# Shaping a minibinder against an Enterococcus DUF2508 protein

The target is a DUF2508 family protein from Enterococcus, possibly just one domain of it: MLNKKNIMGIIQDHQDEIDQLEYELEQARQWCMTESVKSLSNRLSYLRDNQYRYKLQAKAWGLIEKV

The starting binder is a 94-residue minibinder: NSLLSSSGYSSSEVRELRRALAEAIENDDAESALKAIKEAQEVFRAAGDKERADQIERVLANLAGIPEDDEKDERIKKSLLLNFAKDVLKALSQ

Here is the predicted structure of the unmutated complex.
């Protein structure tokens, strides 16, 4: 259940996974793993979009000033 | 299936290899994925696809070069290996 108590943790969890996927994507590109680049890019877009929506809610709740 | 006709492997052997690879991916099974990738490398090499076999060699060497100093490193290596298994499965399906 999304609430003021857990939303910042969820945003951080998304950031942690985003950071890992950005590293993996860089390796996949350097290693010419074409299908992996596609799947990692798609997953990364999904996580970034979700995190953005959580940040919008956190801002609306006054927990952060900028998204 | 030019890979099958060139390699000396039967269609059932390659199909079984594709199944093993797909199962490893679905189950997040890095050990099975690694085994299946090495088997696929042999199929590509026997078929004369040196470029694909060399790519597999380089990727596996690069993965071995990533330190396993902590849990994050292990997670990254597993994730990269399983993603590479998808690349190999695609190549075997052509």
């Amino acid at each position: 259940m999304l609430n003021k108590k857990n939303i910042m943790g969820i945003i951080q969890d998304h950031q942690d996974e985003i950071d890992q996927l950005e590293y993996e994507l860089e390796q996949a590109r350097q290693w010419c793993m074409t299908e992996s680049v596609k799947s990692l890019s798609n997953r990364l877009s999904y996580l970034r979009d979700n995190q953005y929506r959580y940040k919008l809610q956190a801002k609306a709740w006054g927990l952060i000033e900028k998204v | 299936n030019s890979l099958l006709s060139s390699s000396g492997y039967s269609s059932s052997e390659v199909r079984e290899l594709r199944r093993a690879l797909a199962e490893a991916i679905e189950n997040d099974d890095a050990e099975s994925a690694l085994k299946a990738i090495k088997e696929a490398q042999e199929v590509f090499r026997a078929a004369g696809d040196k470029e694909r076999a060399d790519q597999i060699e380089r990727v596996l060497a690069n993965l071995a070069g990533i330190p396993e100093d902590d849990e994050k490193d292990e997670r990254i290596k597993k994730s990269l290996l399983l993603n590479f298994a998808k690349d190999v499965l695609k190549a075997l399906s052509q």

The site consists of two helical stretches of the target, one running from Q20 to W31 and the other from T34 to L40, joined by a loop at C32 and M33. The binder meets it with helices 4 and 5. On helix 4, V59, N62 and L63 surround the target's W31, while Q55 hydrogen-bonds to the backbone of the target's C32. Helix 5 runs along the site, from R75 and I76 beside the target's Q20 to D87 and K90 beside the target's E35.

All structures and binding effects here, however plausible, are computed predictions and have not been measured. Each mutant is made from, and compared with, the baseline: the best design so far. Mutated positions always belong to the binder.

## R to Q at position 75, N to L at 83, F to M at 84, D to K at 87

Carrying these mutations, the binder is predicted to be much weaker than the baseline, and it cannot be placed reliably on the target. All four original residues make contacts along helix 5. D87 is especially well connected, hydrogen-bonding to the target's S36 side chain and to the backbone from T34 to S36. Lysine cannot accept such bonds, which makes it a suspect, though the other mutations may contribute.

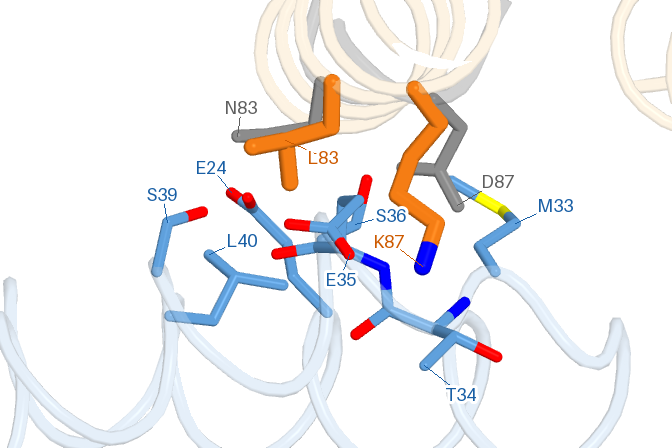
D to K at position 87 and N to L at 83, overlaid on the earlier pose near target M33 to S36, with old side chains gray, new ones orange and target residues blue. Dashes in these pictures mark polar contacts in a single prediction; the description keeps to bonds found in a majority of the models.

## V to I at position 59, R to I at 75, N to G at 83, K to L at 90

Predicted binding strength for this mutant is far below the baseline's, with no dependable pose. The new side chains cannot form R75's hydrogen bond to target Q20 or K90's salt bridge to target E35. Glycine may also loosen helix 5, and isoleucine adds bulk beside target W31 and M33. These effects cannot be separated.

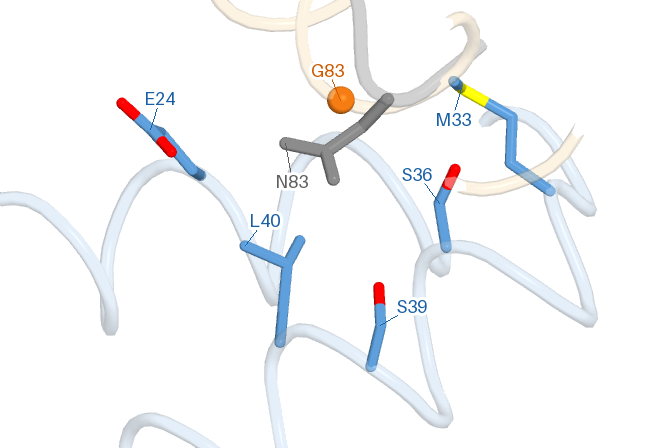
N to G at position 83, with target E24, M33, S36, S39 and L40.

## E to F at position 13, E to A at 42, V to A at 43, N to K at 62

After these mutations, the binder is expected to bind more loosely. Positions 13, 42 and 43, on helices 2 and 3, have no lasting contact with the target. K62 rests against target W31 as the asparagine does, and binder K86 gains a hydrogen bond to target S39. The contacts do not explain the decline.

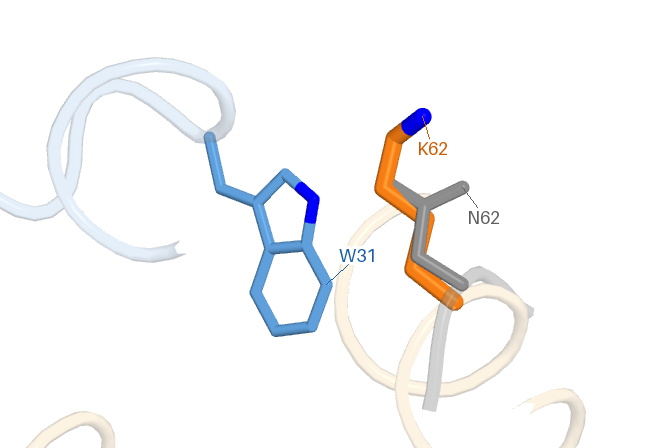
N to K at position 62, beside target W31.

## Q to H at position 55

With histidine here, the binder is predicted to be much stronger, and this mutant becomes the baseline. The hydrogen bond from this helix 4 position moves from the backbone of target C32 to that of W31, and binder K86 picks up a bond to target S39. Histidine is less flexible than glutamine and may present its polar group to the backbone more precisely. The reason is an inference, but the gain belongs to this one mutation.

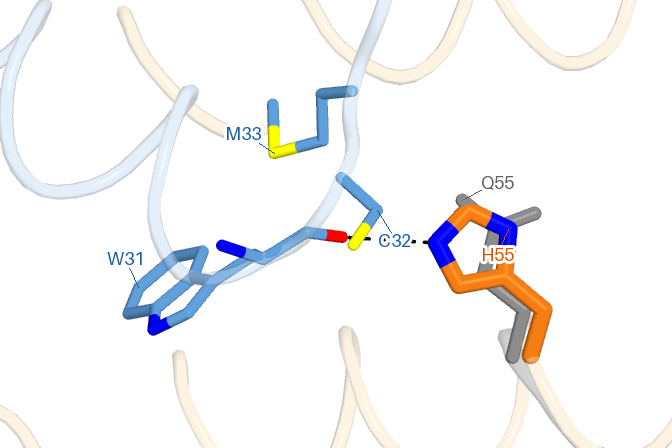
Q to H at position 55, with target W31, C32 and M33.

## I to V at position 76, F to M at 84, K to Q at 86, D to N at 87

Modelled binding strength falls far below the baseline's, and the pose becomes uncertain. The mutations look mild, but each alters a contact residue: I76 lies against target Q20 and Y23, F84 against M33, and K86 bonds to S39. Asparagine keeps the shape of D87 but loses its charge and an acceptor oxygen. That may matter because target T34 to S36 begin a helix, where free backbone NH groups suit a carboxylate.

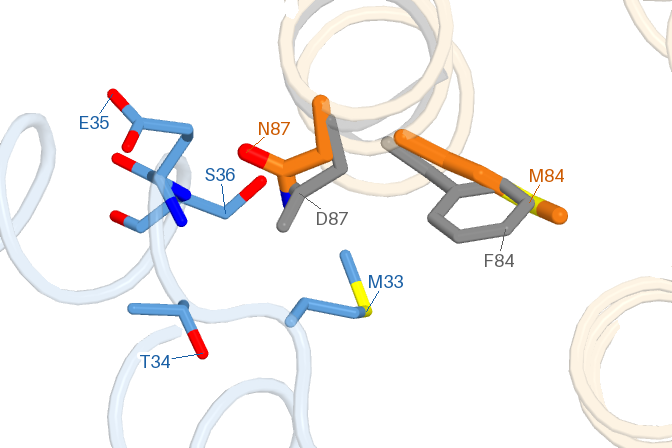
D to N at position 87 and F to M at 84, overlaid on the earlier pose with target M33 to S36.

## Y to Q at position 9

After this mutation, the binder is expected to bind about as before, so the baseline stays. Position 9 lies in a loop, and neither side chain engages the target steadily.

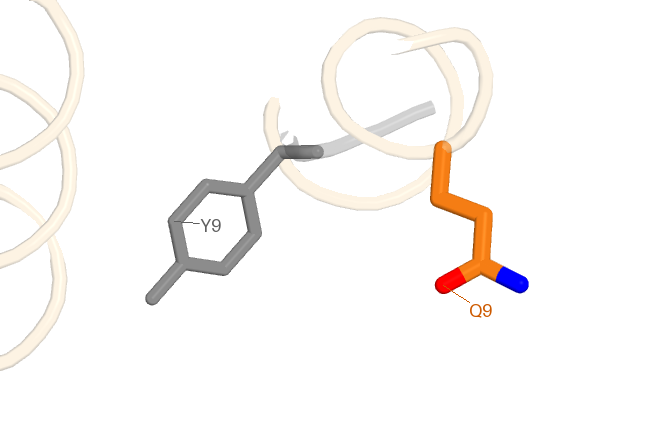
Y to Q at position 9, with no target residue near enough to draw.

## N to L at position 83

Carrying leucine here, the binder is predicted to be little different from the baseline, which is kept. The hydrogen bond to target S36 survives, since it uses the binder's backbone. Leucine keeps the contact with target L40 and also leans against S36, while binder I76 loses touch with target Q20 and K86 loses its bond to S39. Gains and losses may cancel.

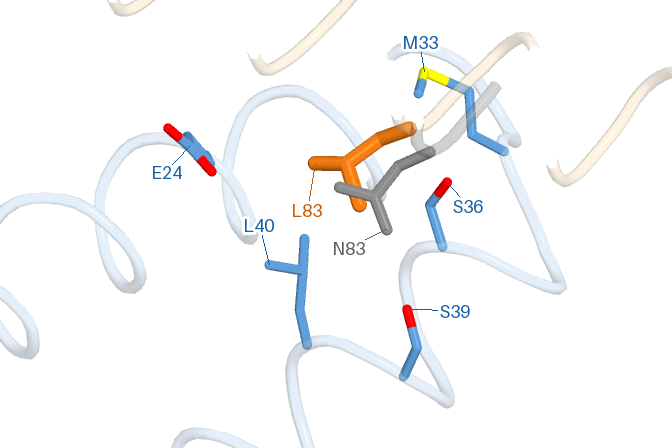
N to L at position 83, with target E24, M33, S36, S39 and L40.

## R to F at position 58

Computed binding strength is roughly level with the baseline's, and the mutation is not retained. The arginine on helix 4 has no regular partner on the target, whereas phenylalanine reaches W31. Meanwhile, binder K86 loses its bond to target S39. A new aromatic contact does not guarantee a better design.

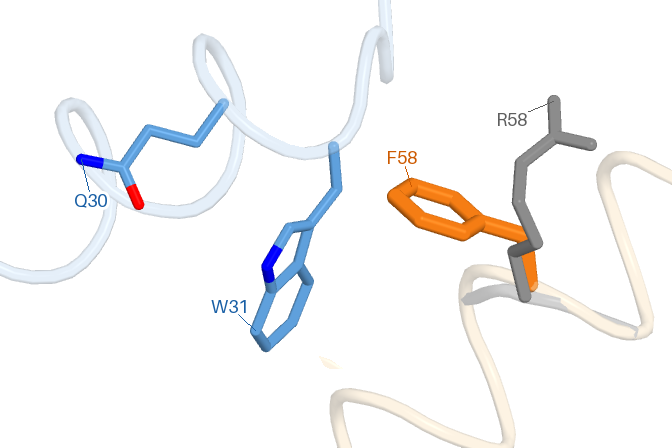
R to F at position 58, with target Q30 and W31.

## N to K at position 62, L to I at 63, S to H at 79

After these mutations, the binder is predicted to bind tighter, and it becomes the baseline. K62 and I63 keep their predecessors' contact with target W31. H79 preserves the serine's hydrogen bond to target E24 and adds close contact with that residue. Binder R75 regains a bond to target Q20, while L80 leaves target Q27. The larger histidine is an appealing explanation, but it is not tested alone.

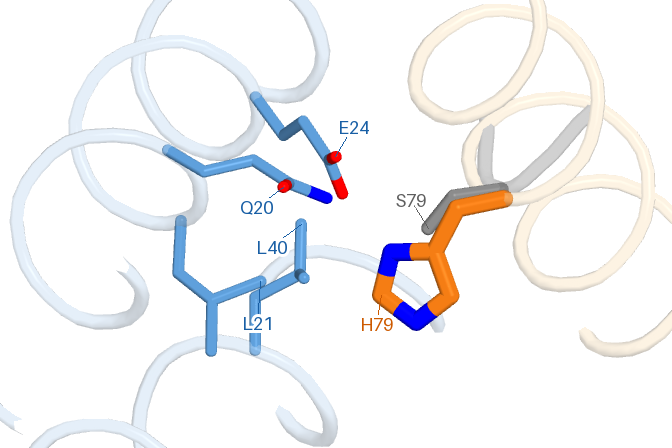
S to H at position 79, with target Q20, L21, E24 and L40.

## I to V at position 63, R to Q at 75, I to Q at 76

With these mutations, the binder is predicted to be far weaker, and no trustworthy pose emerges. Valine offers target W31 less surface, glutamine at 75 has less reach toward target Q20, and glutamine at 76 puts a polar group where a hydrophobic one meets target Y23. Any of these could contribute.

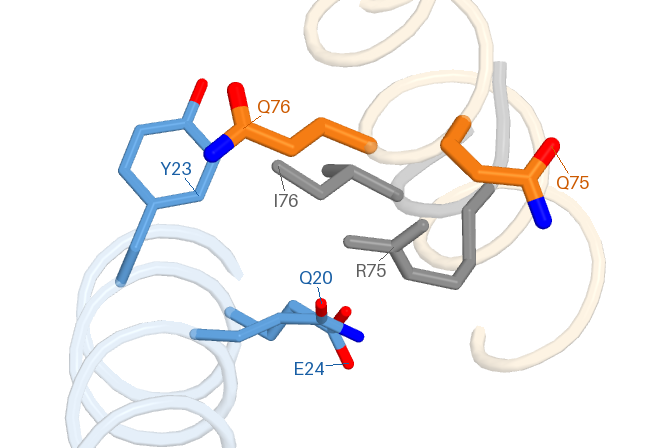
I to Q at position 76 and R to Q at 75, with target Q20, Y23 and E24.

## R to L at position 75

Predicted binding strength for the leucine mutant is much lower than for the baseline. Arginine hydrogen-bonds to target Q20, while leucine only grazes it. Binder H79 takes up a bond to Q20 and L80 reaches target Q27, but this does not compensate. This single mutation shows that position 75 matters. Since the glutamine and isoleucine mutants also fare badly, albeit with other mutations present, arginine's length or charge may count as well as its hydrogen bonding.

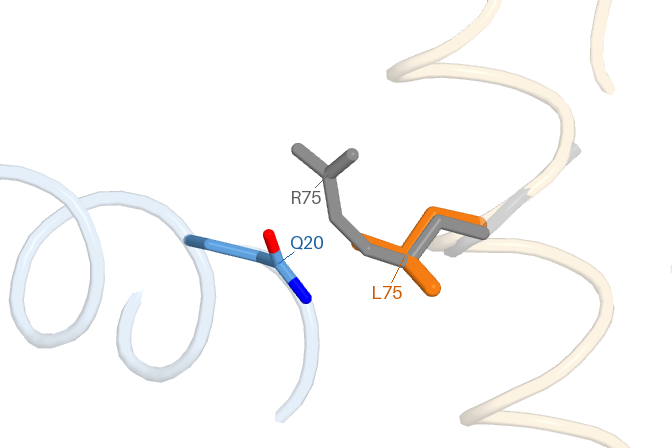
R to L at position 75, beside target Q20.

## E to P at position 71, E to A at 74, N to L at 83, K to L at 86

After these mutations, tighter binding is expected, and all four enter the baseline. L83 again lies against target S36 and L40, but on its own it made little difference earlier. Positions 71 and 74 have no persistent target contact, and L86 gives up the bond to target S39. Also lost are binder I63's contact with target W31, F84's backbone bond to S36 and K90's salt bridge to E35.

The contacts therefore do not account for the gain. Proline near the start of helix 5, with alanine and leucine along it, might stabilize the helix.

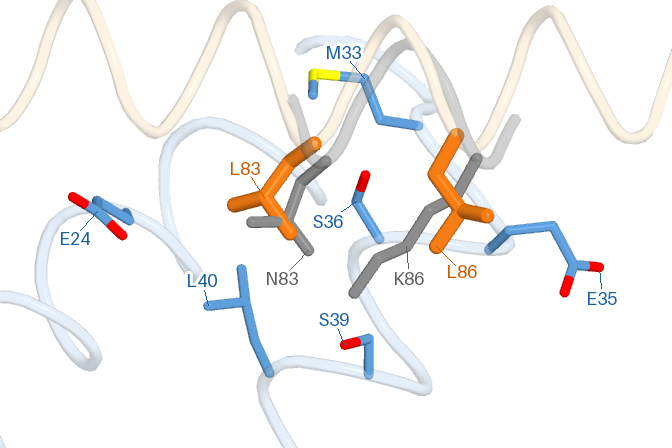
N to L at position 83 and K to L at 86, with target E24, M33, E35, S36, S39 and L40.

## N to P at position 1, E to R at 26, K to F at 62, H to R at 79

Carrying these mutations, the binder is predicted to be much weaker than the baseline. Positions 1 and 26 stay clear of the target. F62 touches target Q27 as well as W31, R79 forms a salt bridge to target E24, and L83 also reaches E24. However, binder V59, I76 and L80 lose their contacts with target M33, Q20 and W31, respectively. The bulkier residues may shift the binder out of its close fit.

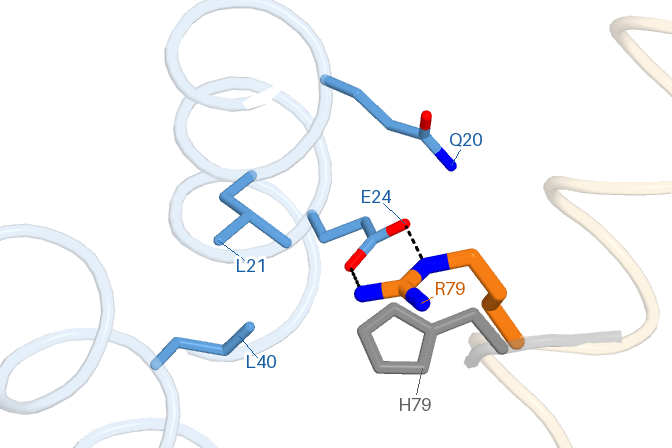
H to R at position 79, with target Q20, L21, E24 and L40.

## I to L at position 66

Modelled binding strength is about equal to the baseline's, so isoleucine stays. This loop position goes from brushing target W31 to resting against it, and binder I63 regains its contact with the same ring. As at position 58, extra contact with W31 brings no clear benefit.

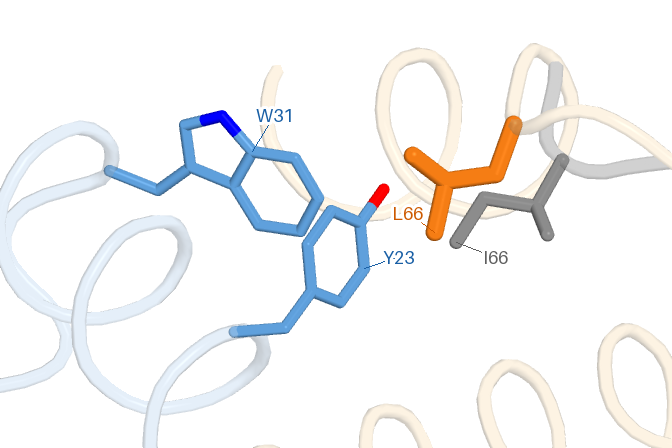
I to L at position 66, with target Y23 and W31.

## E to S at position 42, E to D at 68, K to A at 90

After these mutations, the binder is expected to bind much as before, and the baseline is unchanged. Positions 42 and 68 have no stable target contact. A90 still touches target E35, and binder L86 now does too. K90 has already lost its salt bridge in this baseline, which may be why alanine can stand in for it.

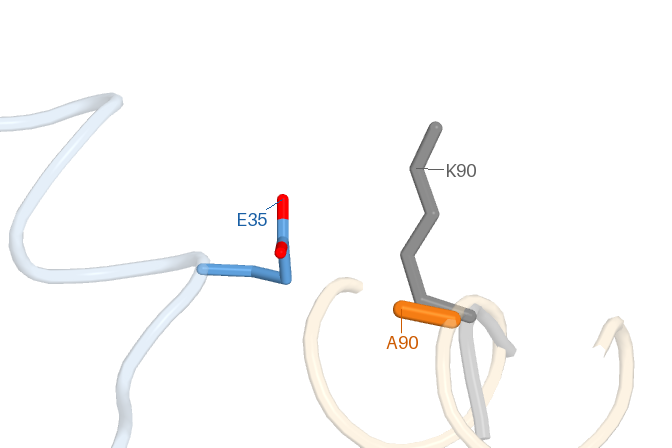
K to A at position 90, beside target E35.

## E to R at position 26, A to G at 61, E to D at 68

With these mutations, the binder is predicted to be about as strong as the baseline, and none is kept. The positions, on helix 2, helix 4 and a loop, form no lasting target contacts before or after. The tolerated charge reversal at 26 suggests that it was not the main problem in the earlier mutant containing it.

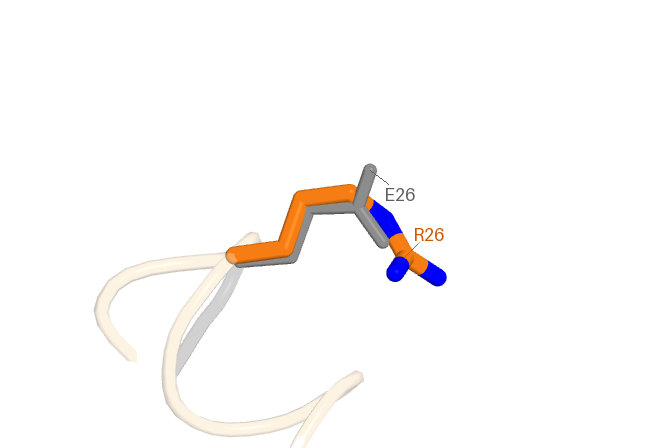
E to R at position 26, with no target residue within drawing distance.

## K to W at position 62, I to R at 76, F to R at 84

Computed binding strength drops far below the baseline's, and the binder finds no reliable placement. Long, charged arginines replace the hydrophobic side chains that meet target Y23 and M33, while tryptophan adds bulk beside target W31. Burying charge and crowding the ring are both plausible costs.

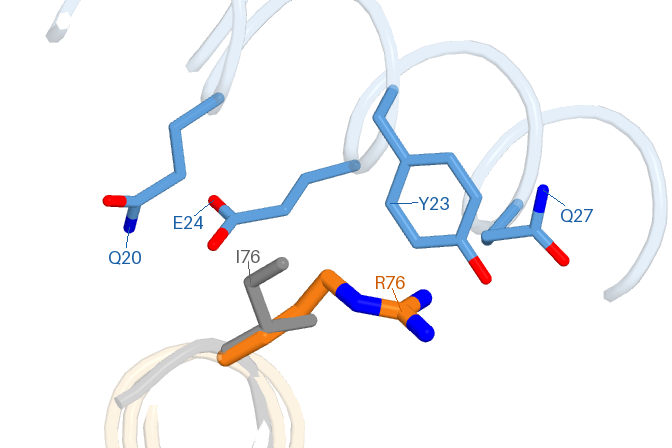
I to R at position 76, overlaid on the earlier pose with target Q20, Y23, E24 and Q27.

## I to Y at position 63, H to R at 79, L to M at 80, F to L at 84

After these mutations, the binder is predicted to bind far more loosely. Y63 only skims target W31, M80 trades target E24 for Q27 while keeping W31, and L84 still meets target M33. Binder H55 gains a bond to the backbone of target C32, and I66 settles against W31.

R79 again forms a salt bridge to target E24, and again binder V59 loses M33 and I76 loses Q20. The repetition suggests that arginine at 79 disturbs the fit, although it never appears alone.

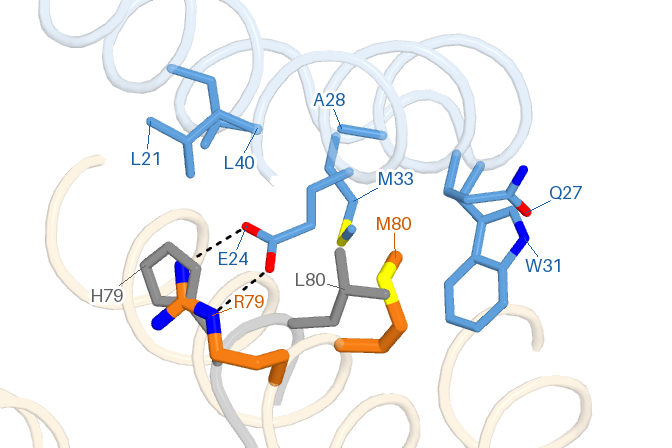
L to M at position 80 and H to R at 79, with target residues including E24, Q27, W31 and M33.

## H to K at position 79, D to N at 87, K to Y at 90

Carrying these mutations, the binder is predicted to be much weaker, with no convincing pose. Lysine removes the ring that lies against target E24, and tyrosine places a bulky ring beside target E35. Asparagine again removes the charge facing target T34 to S36. Every mutant that replaces D87 loses its pose, though each carries other mutations too.

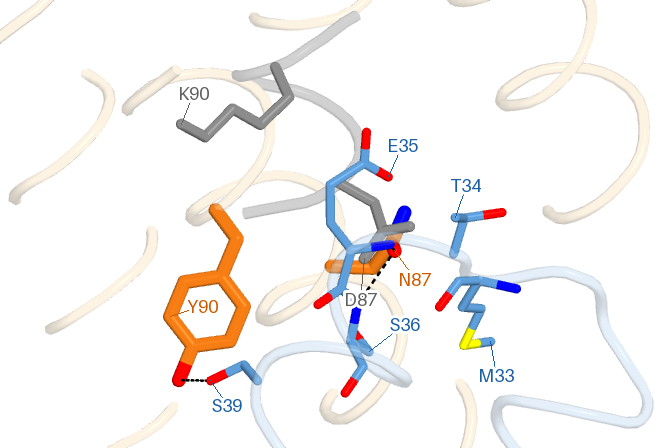
D to N at position 87 and K to Y at 90, with target M33 to S36 and S39.

## The final design

The best design overall is: NSLLSSSGYSSSEVRELRRALAEAIENDDAESALKAIKEAQEVFRAAGDKERADHIERVLAKIAGIPEDDPKDARIKKHLLLLFALDVLKALSQ

It carries H55, K62, I63, P71, A74, H79, L83 and L86 in place of the starting residues. It is predicted to bind much better than the starting binder, and its interface is modelled with confidence.

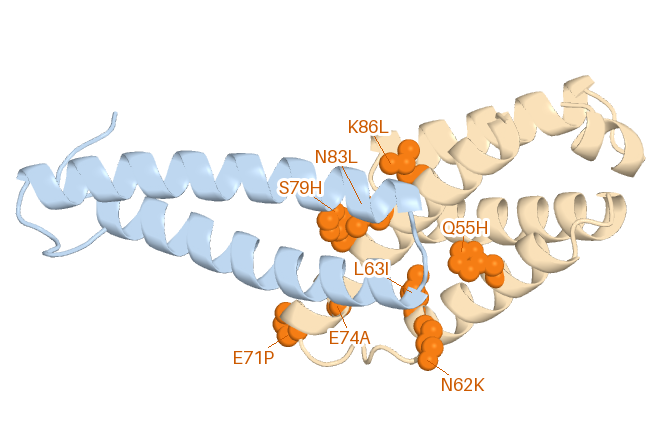
The final complex, with the target pale blue, the binder pale orange and side chains that differ from the start as orange spheres.

## What this target wants from a binder

The predictions favor polar side chains matched to the target's backbone: histidine at binder position 55, bonding to W31, and aspartate at 87, bonding to T34 through S36. Histidine at 55 is the clearest single gain. They also favor keeping arginine at 75, even though its bond to target Q20 is not a steady feature of the final model.

Between these, the predictions favor a snug, largely hydrophobic surface. Binder V59, K62 and L80 cover target W31, V59 and F84 meet M33, I76 lies against Q20 and Y23, and L83 against S36 and L40. Histidine at 79 suits target E24, offering both a hydrogen bond and close contact. Most of these preferences rest on combined mutations and are correspondingly less certain.

The predictions argue against replacing R75 or D87, putting polar or charged residues at 76, giving up the ring at 84, or placing arginine or lysine at 79. Further contact with target W31 from positions 58 or 66 brings no clear predicted gain, and the final design does without a salt bridge to target E35.